# Substitutions in a Minibinder Against an Actinomadura Barstar Domain

The target is a barstar (barnase inhibitor) domain-containing protein from Actinomadura.

Target sequence: MIASGGGRPGPGERGAHDLRGDDVDANRALTELIEGRLAPGVYQWRTPPVPGAVGDTGWTGRAEEAGLRAFHLDGRRARDKESFLRLCADVFEMPGAPPGDWDVLGDGLADLSWTPAKSGYLVLYESWSELADADQRSLRAVLDVFARAVKAWRDTSTPMTVLMSSVGVEVAGVPRLA

Starting binder sequence: SPPKLTKKELKKVAKFLKKNNVIFLKDEDGDLAQDLFEEALEWIKEEDPELYEKLMEFIKEIENQ

The predicted pose of the binder on its target:
């Protein structure tokens, strides 16, 4: 766990129209990651971010400005193994054919040489409950693939972090973001 | 030590947890497994002690059936 810099009061005195409650939680998580207060890992949010707040001009844009190579997996588009593998091929810009199985996906996530990062990799997996509701075996496999990928990058100059969220539900065994 | 549960009891635990907005995942074969239950239980004990106590009481009840 990251301990440096924690506990200081936030500077926020902004009006409500400048920040939404959901946006504040998402911004805090990204800030913790960027400032090195969040160890690389697979985490889930107790309060999920607002849909779209983590899109191209929000979360991922800020992450990339900070040197993180960011990937957004929209779980509404993946309700089984085949569709999840195709989603990953698209989002991670994998060369060649989409991965044919979980092992090939895992090898690709441990490689990423075709899309290098400056300071680290960030994967945001939103709406993971779509896969859980339709194909729990595949969600288990996805978690194993993510854990493998995070481990592969942990001792490198570009560690990987995976953040997962779904509205109103948590998966047992994945650490919460406080 | 964690309770040792039958397959039928694991299904009841998974349903109980789902009602409490926690998904207890199946293994690669699609089965509810004791070792994954033990991992989930440890996570619940750490993250939500109130749910942990409710779950342990529920397990005690279903073990008496």
């Amino acid at each position: 766990m990251i301990a440096s810099g924690g506990g200081r009061p936030g500077p926020g005195e902004r009006g409500a129209h400048d920040l939404r409650g959901d946006d504040v939680d998402a911004n805090r998580a990204l800030t913790e990651l960027i400032e090195g207060r969040l160890a690389p890992g697979v985490y889930q949010w107790r309060t999920p971010p607002v849909p779209g707040a983590v899109g191209d001009t929000g979360w991922t844009g800020r992450a990339e400005e900070a040197g993180l190579r960011a990937f957004h997996l929209d779980g509404r588009r993946a309700r089984d193994k085949e569709s999840f593998l195709r989603l990953c091929a698209d989002v991670f810009e994998m060369p060649g054919a989409p991965p044919g199985d979980w092992d090939v996906l895992g090898d690709g996530l441990a490689d990423l040489s075709w899309t290098p990062a400056k300071s680290g990799y960030l994967v945001l997996y939103e709406s993971w409950s779509e896969l859980a509701d339709a194909d729990q075996r595949s969600l288990r496999a996805v978690l194993d693939v993510f854990a493998r990928a995070v481990k592969a990058w942990r001792d490198t100059s570009t560690p990987m972090t995976v953040l997962m969220s779904s509205v109103g539900v948590e998966v047992a065994g994945v650490p919460r973001l406080a | 030590s964690p309770p040792k549960l039958t397959k039928k009891e694991l299904k009841k635990v998974a349903k109980f947890l789902k009602k409490n907005n926690v998904i207890f995942l199946k293994d690669e074969d699609g089965d509810l497994a004791q070792d994954l239950f033990e991992e989930a239980l440890e996570w619940i004990k750490e993250e939500d002690p109130e749910l942990y106590e409710k779950l342990m009481e529920f397990i005690k009840e279903i073990e008496n059936q």

All structures and outcomes here are computed, so predictions rather than assays decide each comparison.

## The binding loop and its flanking helices

The first candidate changes the binder's E to Q at position 9 and D to E at position 35. Of the two designs, the incumbent (the best so far, here the starting design) is predicted to be by far the better binder. Neither original residue, in helices 1 and 2 respectively, has a steady target contact. The candidate cannot be placed reliably on the target, and the contacts do not explain why.

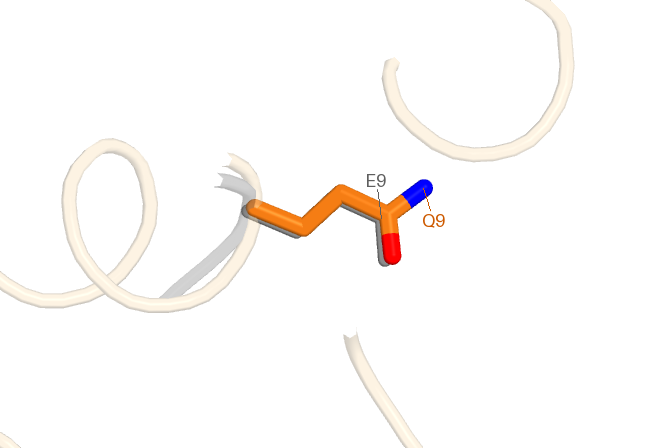
E to Q at position 9, overlaid on the earlier pose with no target residue nearby; close-ups show old side chains in gray, new ones in orange and target residues in blue. Throughout, dashed lines are the polar contacts of just the one model drawn; the text counts only contacts that most of the models share.

With I to L at position 23 and D to N at position 29, we would expect much weaker binding than the incumbent's. In the binder's loop, I23 packs against target W128 and V169 and forms backbone hydrogen bonds with target E170 and A172, while D29 grazes target R137. The candidate has no dependable pose. Losing β-branching, which suits an extended backbone, or losing a negative charge could be responsible.

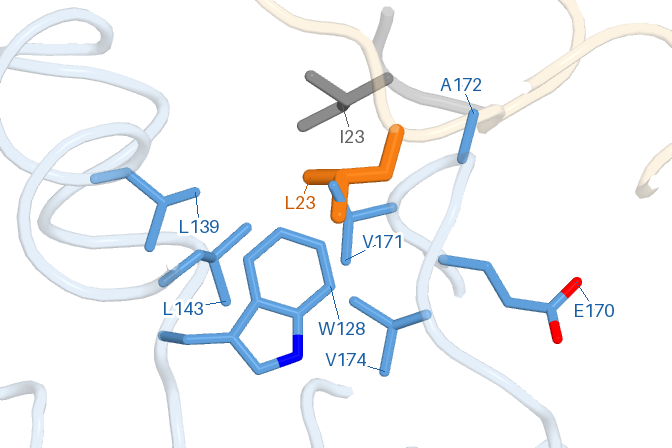
I to L at position 23, overlaid on the earlier pose near target W128, E170, V171 and A172.

Taken together, N to M at position 21 and E to Q at position 28 appear to strongly disfavor binding. Binder N21 rests on target G168 and pairs its backbone with target E170, and binder E28 makes a backbone hydrogen bond to target R137. Again no convincing pose emerges, so neither loop substitution can be singled out.

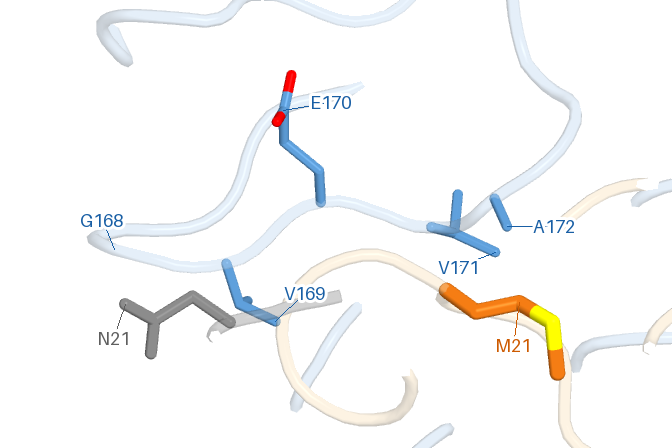
N to M at position 21, overlaid on the earlier pose beside target G168, V169 and E170.

The next candidate has E to D at position 28 and E to N at position 47. Neither it nor the incumbent is predicted to be the better binder, and the incumbent stays. D28 keeps the hydrogen bond to target R137 and adds a salt bridge to target R140, but approaches the like charge of target D144, which may cancel the gain. In helix 2, N47 preserves the glutamate's packing and backbone hydrogen bond with target R176, while binder W43 stops packing on target V174.

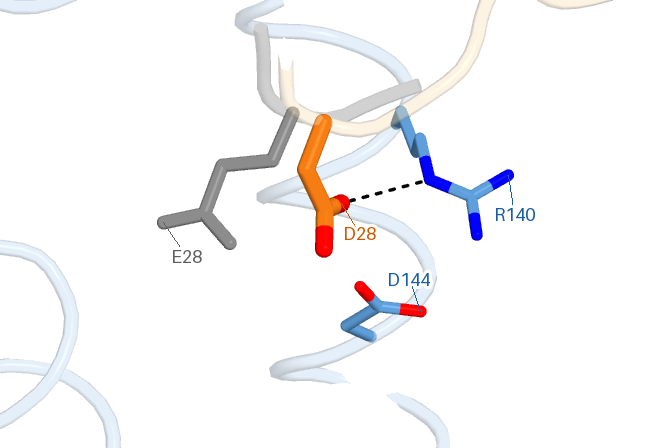
E to D at position 28, with target R140 and D144.

With E to Q at position 9 and K to F at position 26, we would expect stronger binding than the incumbent's, and both substitutions carry forward. Q9 remains away from the target. In the loop, F26 loses the backbone hydrogen bond that K26 makes to target Q136 and has no steady contact of its own. Binder D29, however, gains a salt bridge to target R137. The benefit may be indirect, through a shift in the loop, and cannot be assigned to either substitution.

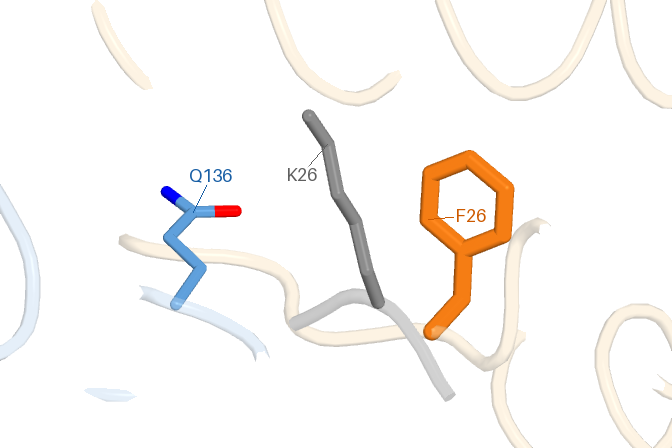
K to F at position 26, with target Q136.

## Packing against the target's helix and terminal loop

Taken on its own, W to Y at position 43 appears to disfavor binding. From helix 2, W43 lies across target E170, A172, G173 and V174 and hydrogen bonds to the V174 backbone. Tyrosine bonds to target Q44 and E170 instead and loses V174, while binder V22 gains packing on E170. The indole's broad face and its NH donor probably fit this loop better than a phenol does.

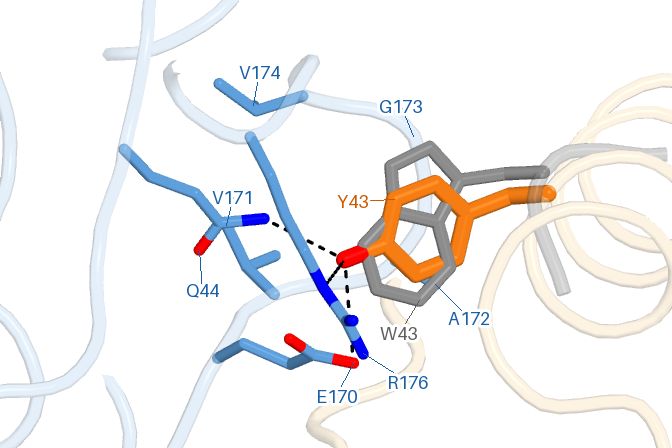
W to Y at position 43, with target Q44, E170, A172, G173 and V174.

Against a candidate with I to R at position 23 and L to D at position 36, the incumbent is the better predicted binder. R23 keeps the backbone pairing and the packing on target W128, and adds a salt bridge to target D133. In helix 2, D36 trades leucine's packing on target R140 for a salt bridge. Nearby packing rearranges, and binder D29 loses its bridge to target R137. The new ion pairs may not repay that loss and the cost of stripping water from charged groups.

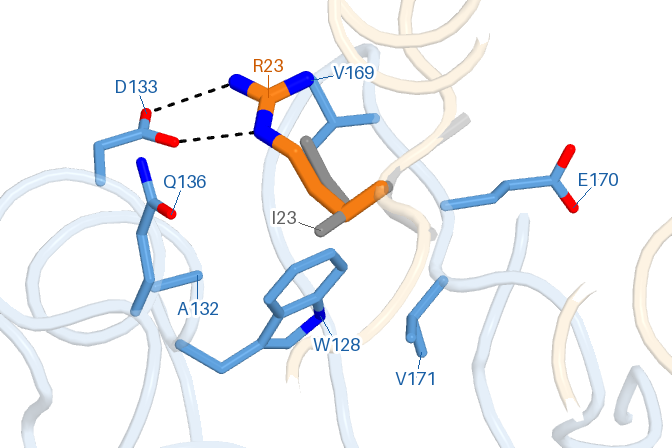
I to R at position 23, with target W128, D133 and E170.

With F to I at position 24 and L to I at position 25, we would expect weaker binding than the incumbent's. Position 24 only brushes the target in either form. Binder L25 nestles among target Q136, L139, R140 and V171, whereas I25 retains only R140 and V171. Branching closer to the backbone may fill this site less well, and a new salt bridge from binder K18 to target D133 does not rescue the pair.

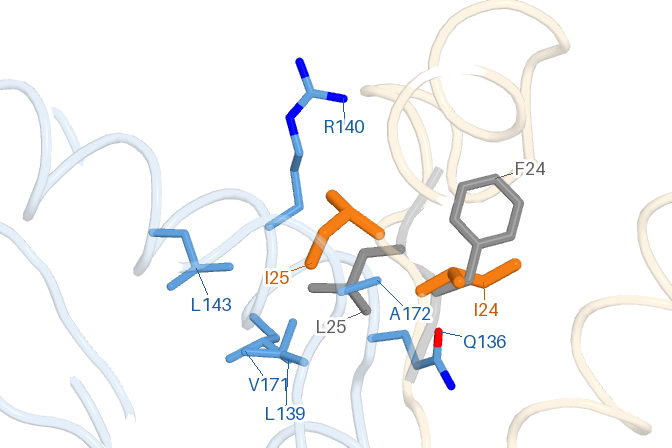
F to I at position 24 and L to I at position 25, with target Q136, L139, R140 and V171.

By itself, E to A at position 47 appears to favor binding, and this candidate becomes the incumbent. E47 packs on target R176 and makes a backbone hydrogen bond to it, whereas A47 makes only slight contact. Contacts do not explain the gain. Alanine's preference for helices may help, but the long acidic side chain is evidently dispensable.

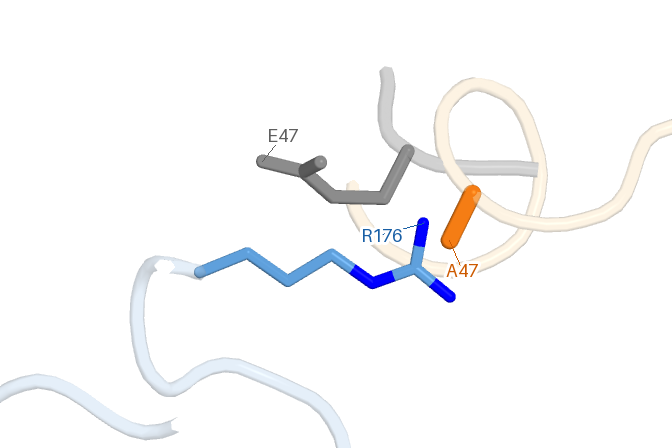
E to A at position 47, with target R176.

Between the incumbent and a candidate with L to K at position 36 and A to S at position 40, the incumbent is predicted to bind better. K36 gives up the packing on target R140 and just reaches target D144. S40 skims target A172, where alanine also skims G173, and the bridge from binder D29 to target R137 disappears. A positive charge near the target's arginines is a plausible liability, although serine could also weaken helix 2.

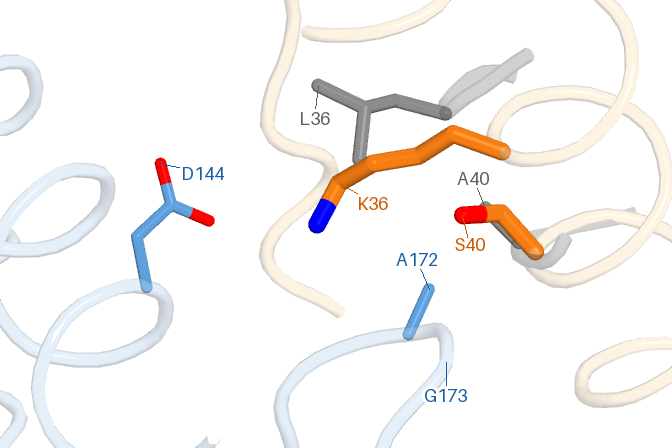
L to K at position 36 and A to S at position 40, with the old binder overlaid on the new pose near target D144, A172 and G173.

With L to F at position 25 and E to Q at position 39, we would expect much weaker binding than the incumbent's. F25 keeps leucine's current partners, target Q136, L139, R140 and L143, and adds V171. However, binder L36 no longer packs on R140, and Q39 in helix 2 loses a marginal contact with target G173. The ring may crowd the site, though the lost charge could also matter.

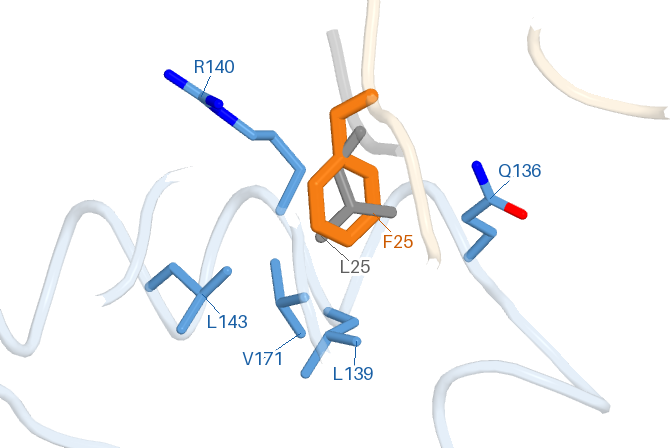
L to F at position 25, with target Q136, L139, R140, L143 and V171.

On its own, V to I at position 22 appears neutral for binding, and the incumbent stays. Both loop residues pack on target A172, so the extra carbon seems to find nothing useful to cover.

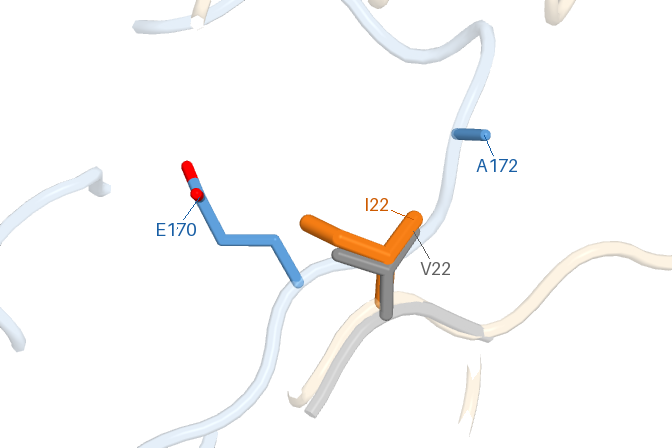
V to I at position 22, with target E170 and A172.

## Around the target's arginines and A172

Against a candidate with E to D at position 28 and E to N at position 39, the incumbent is by far the better predicted binder. Binder E28 now forms a salt bridge with target R137. The shorter D28 exchanges it for a backbone hydrogen bond and bridges to target R140, while N39 loses touch with target G173. D28 was tolerated in an earlier pairing, so the cost may lie in the newer R137 bridge or at position 39, where both candidates that remove the charge fare badly.

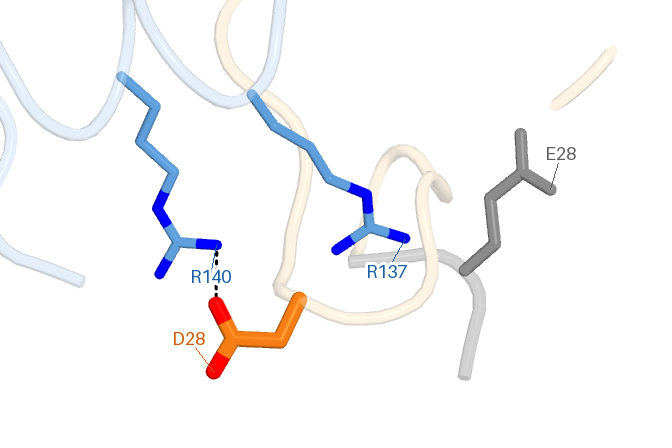
E to D at position 28, with the old binder overlaid on the new pose near target R137 and R140.

With L to E at position 36 alone, we would expect much weaker binding than the incumbent's. Packing on target R140 gives way to a salt bridge with it. An arginine offers a nonpolar stem as well as a charged tip, and in this setting covering it seems worth more than pairing with its charge.

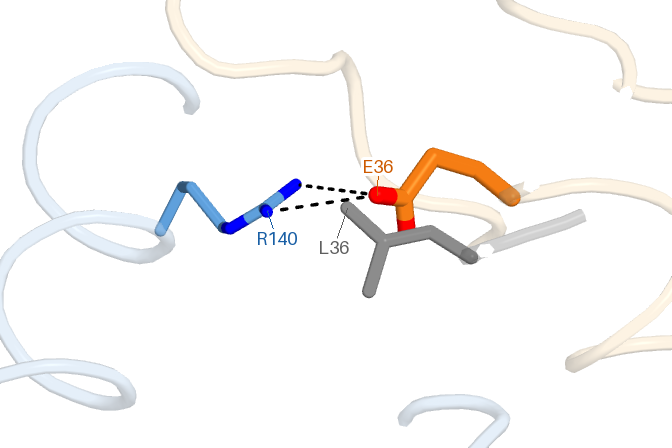
L to E at position 36, with target R140.

Together, V to F at position 22 and D to E at position 29 appear to strongly disfavor binding. F22 packs on target E170 instead of A172. E29 keeps the bridge to target R137 and adds packing, but binder E28 loses its own bridge. Binder I23 loses target V169, and binder W43 shifts its packing from E170 to V174. Despite other new contacts, either larger side chain may be unsettling the fit.

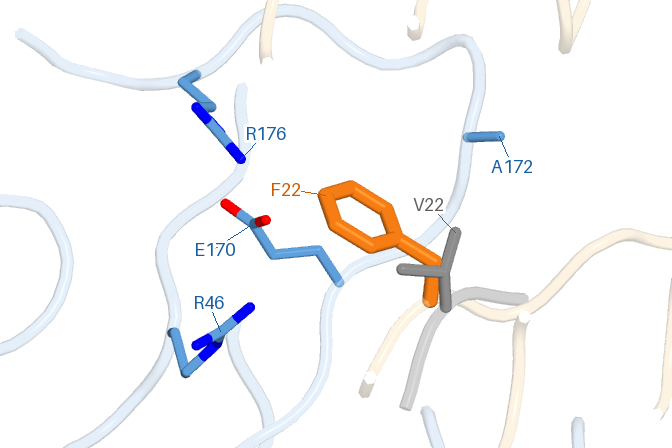
V to F at position 22, with target R46, E170, A172 and R176.

Between the incumbent and a candidate with L to N at position 32 and L to E at position 36, the candidate is the better predicted binder, and both substitutions carry forward. E36 again trades packing for a salt bridge to target R140, but this time binder D27 gains packing on that arginine. Position 32, in helix 2, has no steady target contact before or after. Since E36 alone fares so poorly, N32 makes the difference in this background, perhaps by letting the adjoining loop settle against R140.

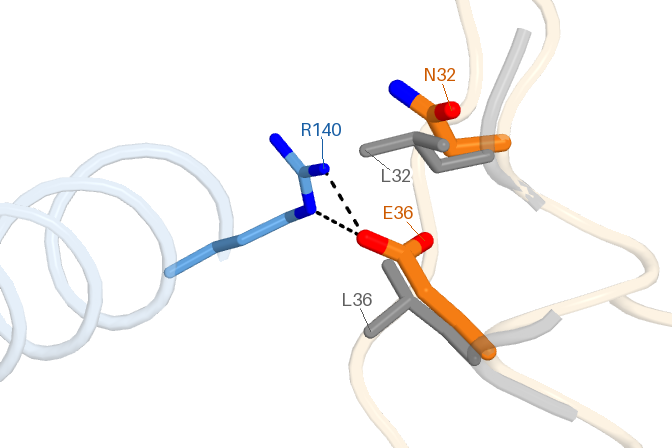
L to N at position 32 and L to E at position 36, with target R140.

## The complete interface

This last candidate is the best overall, with a confidently modelled interface and far better predicted binding than the starting design. It carries Q9, F26, N32, E36 and A47.

Final binder sequence: SPPKLTKKQLKKVAKFLKKNNVIFLFDEDGDNAQDEFEEALEWIKEADPELYEKLMEFIKEIENQ

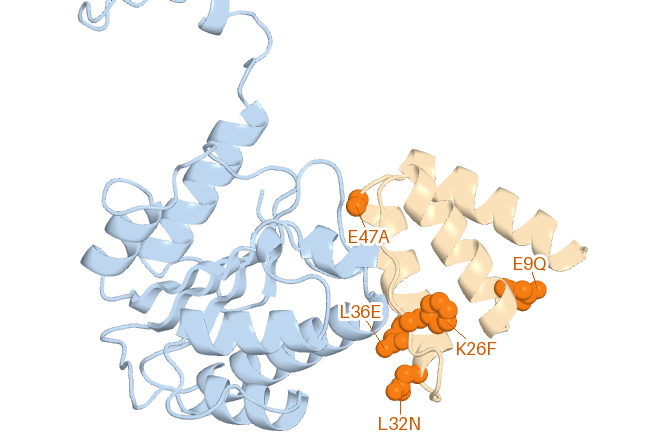
The final complex, with the target in pale blue, the binder in pale orange and side chains that differ from the start as orange spheres.

The predictions favor a binder loop that pairs its backbone with target E170 and A172 through positions 21 and 23. Valine or isoleucine suits position 22 against target A172, isoleucine suits position 23 against target W128 and V169, and leucine suits position 25 among target Q136, L139 and R140. In helix 2, they favor tryptophan at position 43, bonded to the backbone of target V174, and alanine over glutamate at position 47.

Target R137 is best met by the binder's acidic E28 and D29. At target R140, the predictions favor either leucine at binder position 36 or, better, glutamate accompanied by N32. They argue against E36 without that partner and against tyrosine at position 43. More tentatively, because the evidence comes from paired substitutions, they discourage aromatic rings at positions 22 and 25, positive charges at 23 and 36, and removing the acid at 39.